The starting design is an antibody Fv, with heavy (HC) and light (LC) variable domains, set against a DUF2093 domain-containing protein from Alphaproteobacteria. All structures and binding changes here are computed predictions, not laboratory measurements.

Target: MNDTPILHGQAAELIYDDGQFHVRTAGTHVLCAVTGRPISLTELKYWSVERQEPYATAAIGLKRMQELSAARKREG

Starting design: VH: EVKLLESGPGLVAPSESLSITCTISGFSLTDNVISWIRQPPGKGLEWLGVIYEDGDTAFNSLFKSRLSITRDNSKSQVFLEMDSLQTDDTAMYYCAKQEPLQILAYWGQGTSVTVSS VL: EIVMTQSPKFMSTSIGDRVNITCKATQNVLKYVTWYQQKPGQSPQALIFLASRRVTGVPARFTGSGSGTDFTLTINNVKSEDLADYFCLQSVEPPYTFGSGTKLEIK

Modelled complex:
Amino acid sequence: MNDTPILHGQAAELIYDDGQFHVRTAGTHVLCAVTGRPISLTELKYWSVERQEPYATAAIGLKRMQELSAARKREG
Amino acid sequence: EVKLLESGPGLVAPSESLSITCTISGFSLTDNVISWIRQPPGKGLEWLGVIYEDGDTAFNSLFKSRLSITRDNSKSQVFLEMDSLQTDDTAMYYCAKQEPLQILAYWGQGTSVTVSS
Amino acid sequence: EIVMTQSPKFMSTSIGDRVNITCKATQNVLKYVTWYQQKPGQSPQALIFLASRRVTGVPARFTGSGSGTDFTLTINNVKSEDLADYFCLQSVEPPYTFGSGTKLEIK
């Protein structure tokens, strides 16, 4: 089974703000920070402004937040 | 403690199929991403494919049509299947846990597969 | 597919030396380069991710630099335990591709 995603163009580099993102390096997609799954810029809906990380889904973003919070507690 | 352990047949005859099991502990497959990588003797590393946390897969196009990755979450196992093996498929086969930010952070010790008559 | 051209293929060095290993990508991979170390008889271990960030526990003598198409792993003050193969990996898009490797030996 050939399931490798077809990606057109180069990965983008974005700067994330509340409610919008800005293009730093032109491209057609970004990579989910947690899973590495490509996310087209037209479908990108979820990101962390604090961490500057895009996520494939809201659930993945929540998992990331929970994991980072747990790591900070182990530090303290 | 995160651990991965590969288990395979060792020796496979040409044209036959390979099945390798990656058994994991210390984390849940439903929340995590596993990649498969191989290393022919004395050569570099070759990424084969990935199974994502939701069970979707992606594969290296060079292994087009002969590769399958599946899992059984209740048994904490990921399976690599490869058809139509030839002698140049001889390699050490690894599974690895992919961490955020694209890091293959935890690798199994690997299992050696030799394809020979 | 993105080809990662790694050099040198082989390097013999002395304890205390500084070593540079390079990877060049055939297209822009941004900062999505990870460096791996593989000691004899062992599985690879990550050293540097996102081109320049050290994995926790990796000695400060390992540093990474670069972005776009040109990347360098630097090993300062080489020690005997640094005897290994070193690989870059681009993960900007599947299929992820490794450099061909650099074998580092100590004189």
């Amino acid at each position: 089974m050939n399931d490798t995603p077809i990606l057109h163009g180069q990965a983008a580099e974005l700067i994330y703000d509340d409610g919008q993102f800005h293009v730093r390096t032109a491209g057609t997609h970004v990579l989910c920070a947690v899973t590495g799954r490509p996310i087209s810029l037209t479908e990108l809906k979820y990101w962390s402004v604090e961490r500057q990380e895009p996520y494939a889904t809201a659930a993945i973003g929540l998992k990331r937040m929970q994991e980072l919070s747990a790591a900070r507690k182990r530090e303290g | 403690e995160v651990k991965l352990l590969e288990s395979g047949p060792g020796l496979v005859a040409p044209s036959e199929s390979l099945s390798i099991t990656c058994t994991i502990s210390g984390f849940s497959l439903t929340d995590n991403v596993i990649s498969w990588i191989r290393q022919p003797p004395g050569k570099g590393l070759e990424w084969l494919g990935v199974i994502y946390e939701d069970g979707d897969t992606a594969f290296n196009s060079l292994f087009k049509s002969r590769l399958s990755i599946t899992r059984d979450n209740s048994k904490s196992q990921v399976f690599l299947e490869m058809d139509s093996l030839q002698t140049d498929d001889t390699a050490m086969y690894y599974c690895a846990k992919q961490e955020p930010l694209q890091i293959l952070a935890y690798w199994g010790q690997g299992t050696s597969v030799t394809v020979s008559s | 597919e993105i080809v990662m051209t790694q050099s040198p293929k082989f390097m013999s060095t002395s304890i205390g030396d500084r070593v540079n290993i390079t990877c060049k990508a055939t297209q822009n991979v941004l900062k999505y380069v990870t460096w791996y170390q593989q000691k004899p008889g062992q599985s690879p271990q990550a050293l540097i991710f996102l081109a320049s960030r050290r994995v926790t526990g990796v000695p400060a003598r390992f540093t990474g630099s670069g972005s776009g198409t040109d990347f360098t792993l630097t090993i300062n003050n080489v020690k005997s335990e640094d005897l290994a193969d070193y690989f870059c990996l681009q993960s900007v898009e599947p299929p992820y591709t490794f450099g061909s490797g650099t074998k580092l030996e100590i004189k």

Numbering is sequential along each chain. The HC sits over the target's A33–T35 loop, neighbouring R37 and helical K63, while the LC rests against target A11, E13 and L31. Each design adds substitutions to the baseline, the best design so far.

## Design 1

HC T57P, HC L101R and LC P95E come first. HC T57 hydrogen-bonds to target D3, HC L101 pairs backbones with target A33, and LC P95 makes no lasting contact. With these in place, predicted binding is stronger, making this the baseline.

HC P57 hydrogen-bonds through its backbone to target T4, and HC R101 keeps the A33 bond while adding packing there. Either may offset the lost HC D56 salt bridge to target R37. LC E95 stays clear.

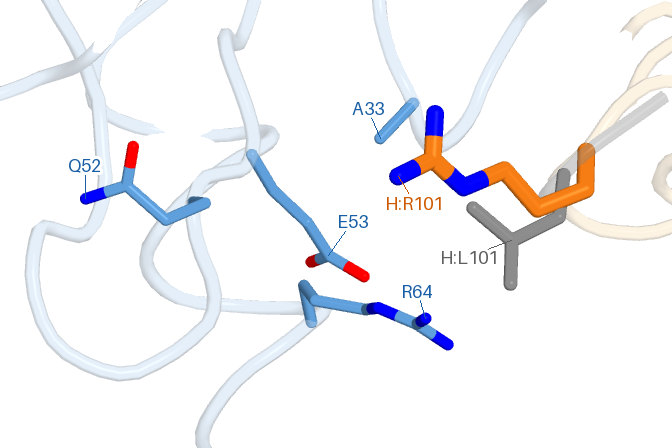
HC L101R near target A33, E53 and R64, with the old side chain gray, the new one orange and target residues blue. Here and below, any dashes link polar atoms that lie close in one sampled model; only those that persist from model to model count as bonds in the text.

## Design 2

HC N32Y, E53D and I103K alter peripheral residues: N32 grazes target K63, E53 brushes target T35, R37 and I60, and I103 has no stable contact. Following these substitutions, the Fv is predicted to bind far more weakly.

No reliable pose emerges, and such light original contacts do not explain the drop.

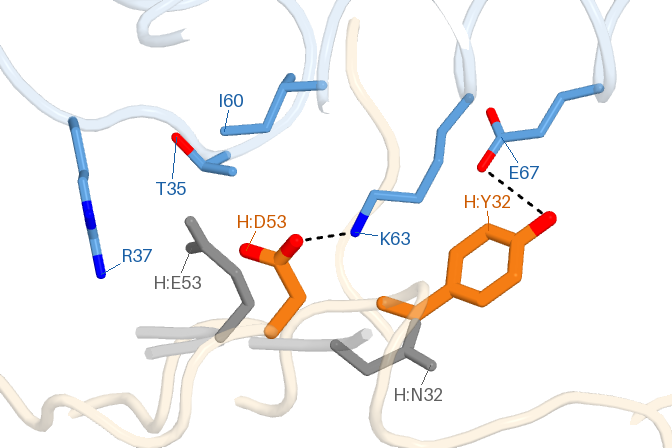
HC E53D and N32Y beside target T35, R37, I60 and K63.

## Design 3

This design combines HC Y52R, HC R101K and LC E95D. HC Y52 lies against target T4, T35 and R37, HC R101 holds target A33, and LC E95 is out of contact. Together they hurt predicted binding greatly.

The complex cannot be modelled with confidence. Plausibly, replacing the aromatic ring costs packing and puts a repelling charge beside target R37.

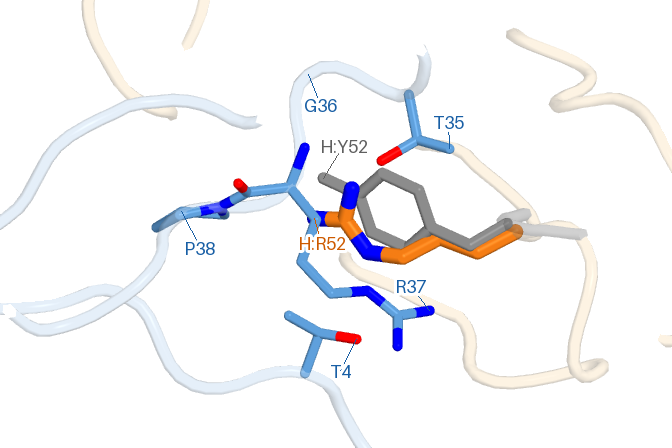
HC Y52R overlaid on the baseline pose, near target T4, T35 and R37.

## Design 4

HC E53N removes a charge at the edge of target R37, and HC P57H replaces the proline bonded to target T4. Predicted affinity stands below the baseline's.

HC H57 packs and hydrogen-bonds along target M1–T4, and HC D56 regains its salt bridge, but HC N53 no longer reaches R37. Contacts with a probably flexible terminus may be worth little.

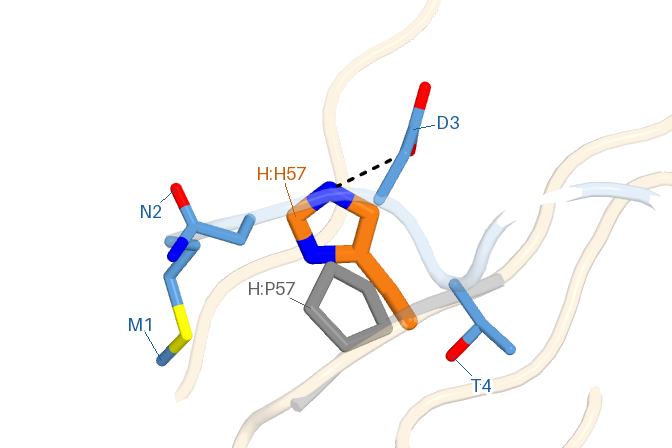
HC P57H alongside target M1, N2, D3 and T4.

## Design 5

HC D56T, LC S91V and LC E93F change residues that only skim the target: D56 at target N2, T4 and R37, S91 at L31, and E93 at G9, H29 and L31. The model suggests that affinity stays about where it was, so the baseline is kept.

LC F93 packs against target T4 and P38, and HC Q102 bonds to the target V34 backbone. Lost packing by HC V33 and LC P94 may cancel these gains.

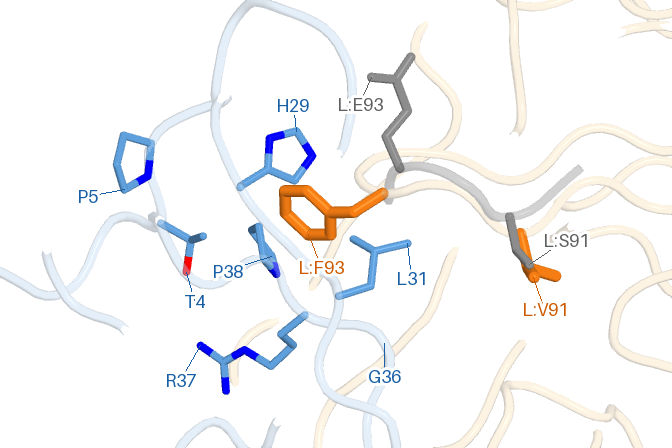
LC E93F and S91V near target T4, H29, L31 and P38.

## Design 6

HC Q98W replaces a hydrogen bond partner of the target T35 backbone, and LC Y96D a residue grazing target G36. For this variant, predicted affinity declines sharply.

No dependable pose remains. Tryptophan may crowd the target loop, and aspartate may put a charge where water cannot easily reach it.

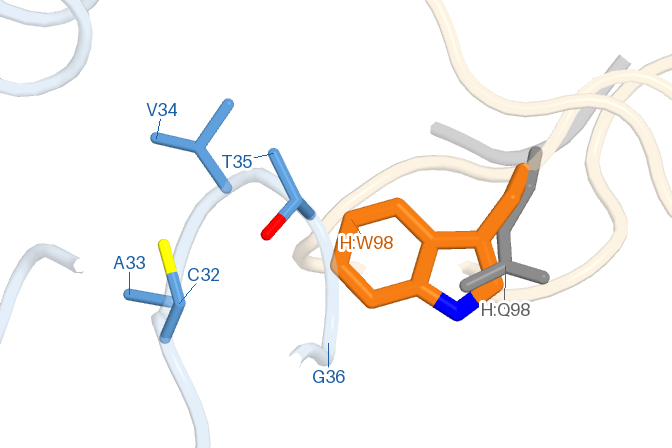
HC Q98W overlaid on the baseline pose, against target A33–G36.

## Design 7

HC D54W, P57K and R101K replace a salt bridge partner of target R37 and the residues bonded to target T4 and A33. With these in place, modelled binding is much weaker than the baseline's.

HC W54 only brushes R37, and HC K57 loses the T4 bonds. HC K101 keeps the A33 bond and pairs with target E53, but approaches the like charge of target R64. Losing the R37 salt bridge likely contributes.

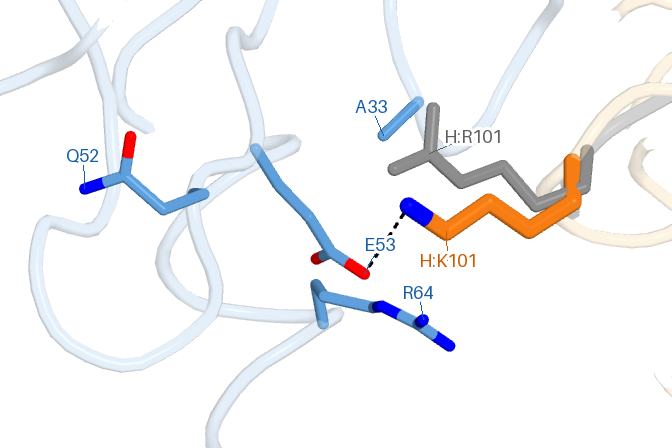
HC R101K among target A33, Q52, E53 and R64.

## Design 8

HC D56H changes a residue lightly touching target N2, T4 and R37, and LC Y32L replaces a ring resting on target L31. Following these substitutions, the Fv is expected to bind more weakly.

HC H56 loses touch with R37 and LC L32 with the target, although HC Y52 adds packing on target G36. Leucine is probably too short to stand in for the ring.

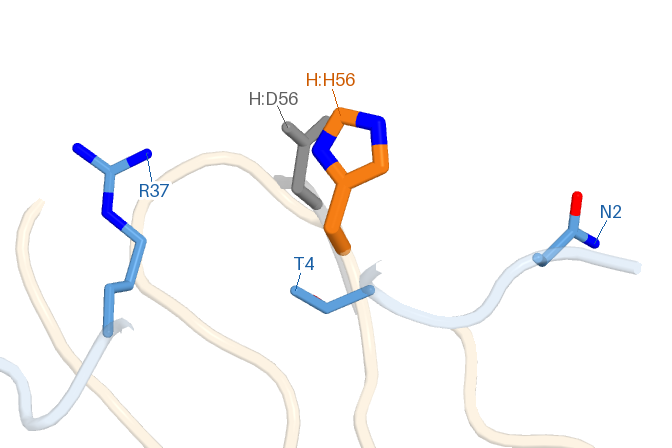
HC D56H near target N2, T4 and R37.

## Design 9

HC Y52K and LC Y32W replace tyrosines packing against target T4, T35 and R37, and against target L31, respectively. The pair hurts computed binding severely.

The model finds no convincing pose. Lysine, like arginine earlier, would put positive charge beside R37, though the bulkier tryptophan could also contribute.

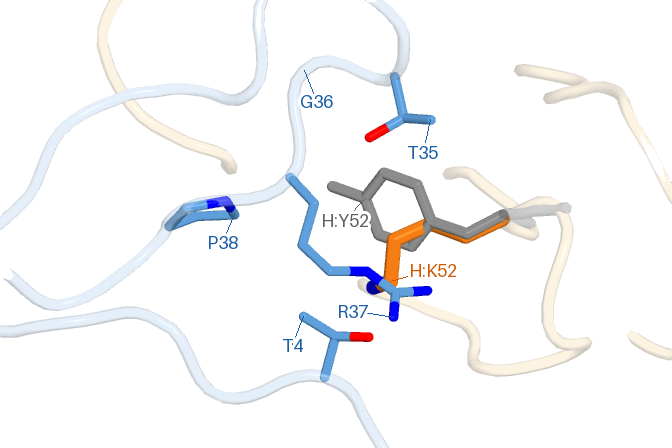
HC Y52K overlaid on the baseline pose, near target T35, R37 and P38.

## Design 10

LC K31N changes a residue without lasting contact, and LC V92G removes a side chain grazing target A11, H29 and L31. Predicted affinity stands above the baseline's, and both are carried forward.

The LC G92 backbone hydrogen-bonds to target H29, while LC N31 stays clear. LC N28 and Y32 gain packing on target Q10 and A11, and the HC D56 salt bridge returns. Removing the branched valine may let the LC settle closer.

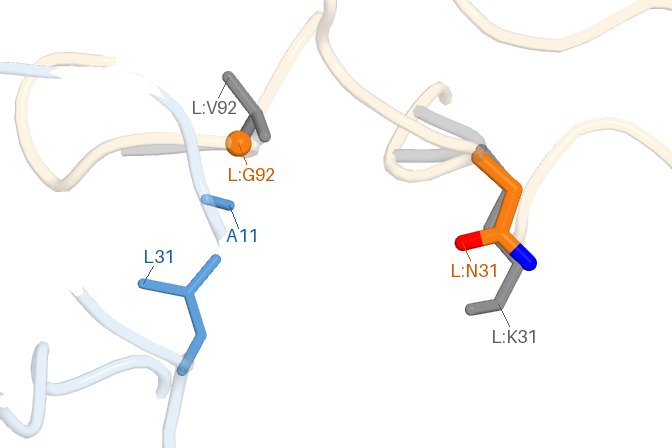
LC V92G and K31N near target A11 and L31.

## Design 11

This design carries HC N32M, HC E53M and LC N28S. HC N32 skims target K63, HC E53 skims target T35, R37 and I60, and LC N28 packs against target Q10. The model suggests that affinity ends far lower than before.

The pose is uncertain. This is another predicted loss involving HC E53, hinting that its charge and reach suit R37, though it is never changed alone.

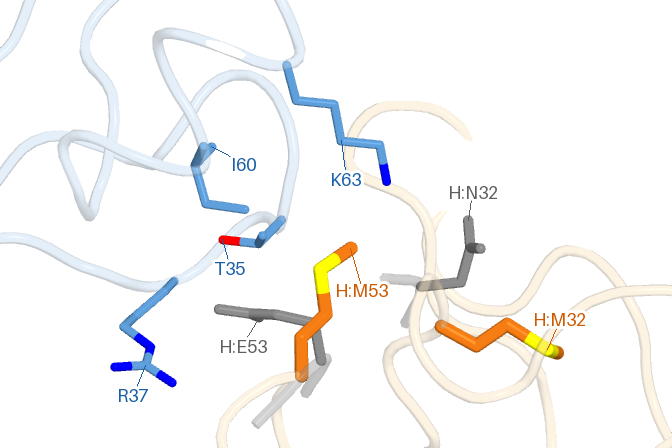
HC E53M and N32M beside target T35, R37, I60 and K63.

## Design 12

HC D56E lengthens a salt bridge partner of target R37, HC P57T reverts a residue now out of contact, and LC E93S shortens one brushing target G9 and H29. Predicted affinity holds roughly steady, and the baseline stays.

HC E56 keeps the salt bridge, suggesting that either acid serves. HC T57 and LC S93 make no stable contact, and some packing on target A11, T35 and K63 disappears.

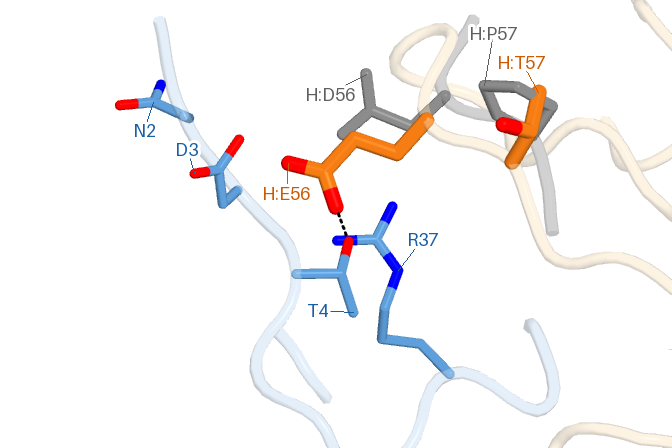
HC D56E and P57T near target N2, D3, T4 and R37.

## Design 13

LC G92A, E93Q and P94V rework CDR-L3, where G92 bonds to target H29, E93 brushes target G9 and H29, and P94 packs against target P38. With these in place, predicted binding is stronger, giving a new baseline.

LC A92 and V94 preserve their predecessors' contacts, although LC Y32 loses target A11. LC Q93 hydrogen-bonds to the backbone of target H8 and G9. This may explain the gain, since an amide can donate hydrogen bonds and a carboxylate cannot.

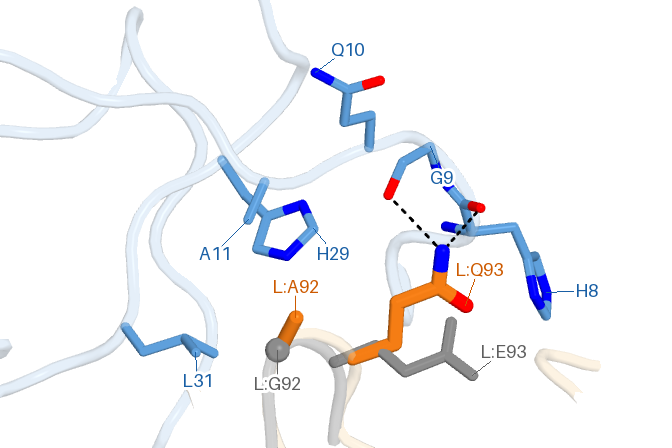
LC E93Q and G92A beside target H8, G9 and H29.

## Design 14

HC V33T makes a residue packed against target T35 polar, and HC E99F replaces one grazing target V34. Following these substitutions, the Fv is predicted to bind more weakly.

HC T33 trades packing for a hydrogen bond to the T35 backbone, HC F99 remains marginal, and LC L30 loses target T25. The new bond may not repay the cost of burying a hydroxyl.

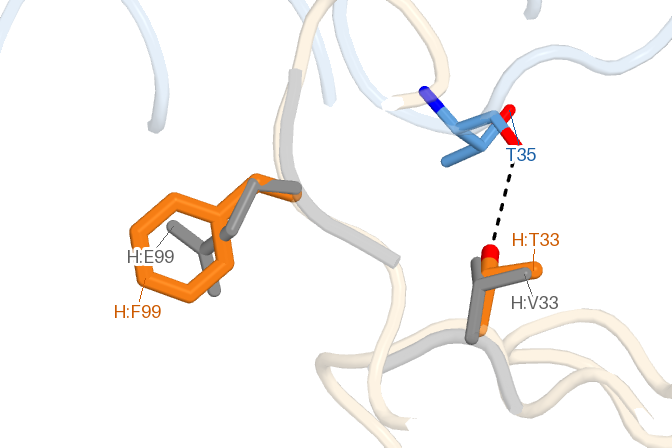
HC V33T and E99F near target T35.

## Design 15

HC N32Y, Q98N and P100T change, respectively, a residue out of contact, one bonded to the target T35 backbone and one packed against target V34. Overall they neither help nor hurt predicted binding, and are not kept.

HC N98 retains the bond. HC Y32 and T100 pack against target K63 and R64, respectively, and both hydrogen-bond to target E67. Lost packing on target T25, A33 and G36, and HC R101 nearing target R51, may offset this. N32Y is thus tolerable here, despite Design 2.

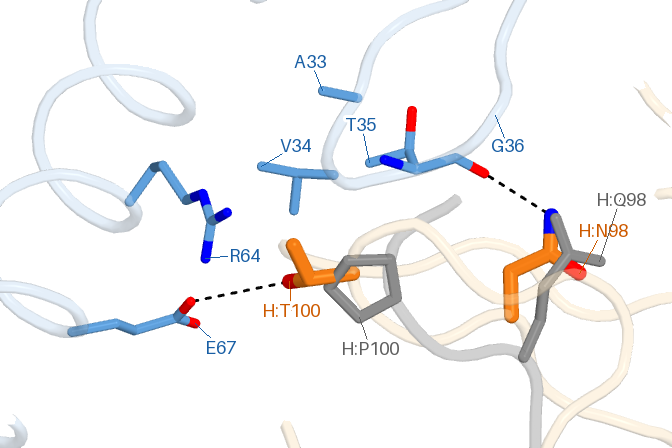
HC P100T and Q98N near target V34, T35, R64 and E67.

## What the predictions favor

Design 13 is the best overall, with a confidently modelled interface and far stronger predicted binding than the start. It carries HC T57P and L101R, and LC K31N, V92A, E93Q, P94V and P95E.

Final design: VH: EVKLLESGPGLVAPSESLSITCTISGFSLTDNVISWIRQPPGKGLEWLGVIYEDGDPAFNSLFKSRLSITRDNSKSQVFLEMDSLQTDDTAMYYCAKQEPRQILAYWGQGTSVTVSS VL: EIVMTQSPKFMSTSIGDRVNITCKATQNVLNYVTWYQQKPGQSPQALIFLASRRVTGVPARFTGSGSGTDFTLTINNVKSEDLADYFCLQSAQVEYTFGSGTKLEIK

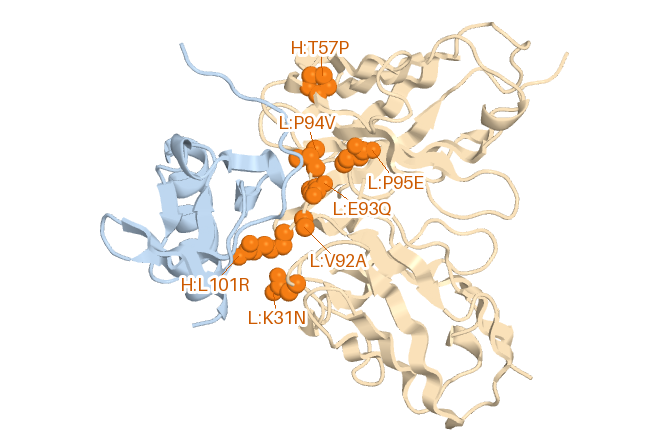
The final complex, with the target pale blue, the binder pale orange and side chains differing from the start as orange spheres.

Because substitutions come in groups, preferences at single positions are inferences. The predictions favor acids at HC 53, 54 and 56 around target R37, tyrosine at HC 52, and an acid at HC 31 facing target K63. The target's A33–T35 loop suits nonpolar packing from HC V33, an amide at HC 98, and arginine at HC 101, bonded through its backbone.

On the LC, they favor tyrosine at 32 against target L31, a small residue at 92 whose backbone reaches target H29, glutamine at 93 for the target H8–G9 backbone, and a compact nonpolar residue at 94 against target P38. They argue against positive charge at HC 52, bulky rings at HC 54 or 98, and relying on extra contacts with the target's N-terminus.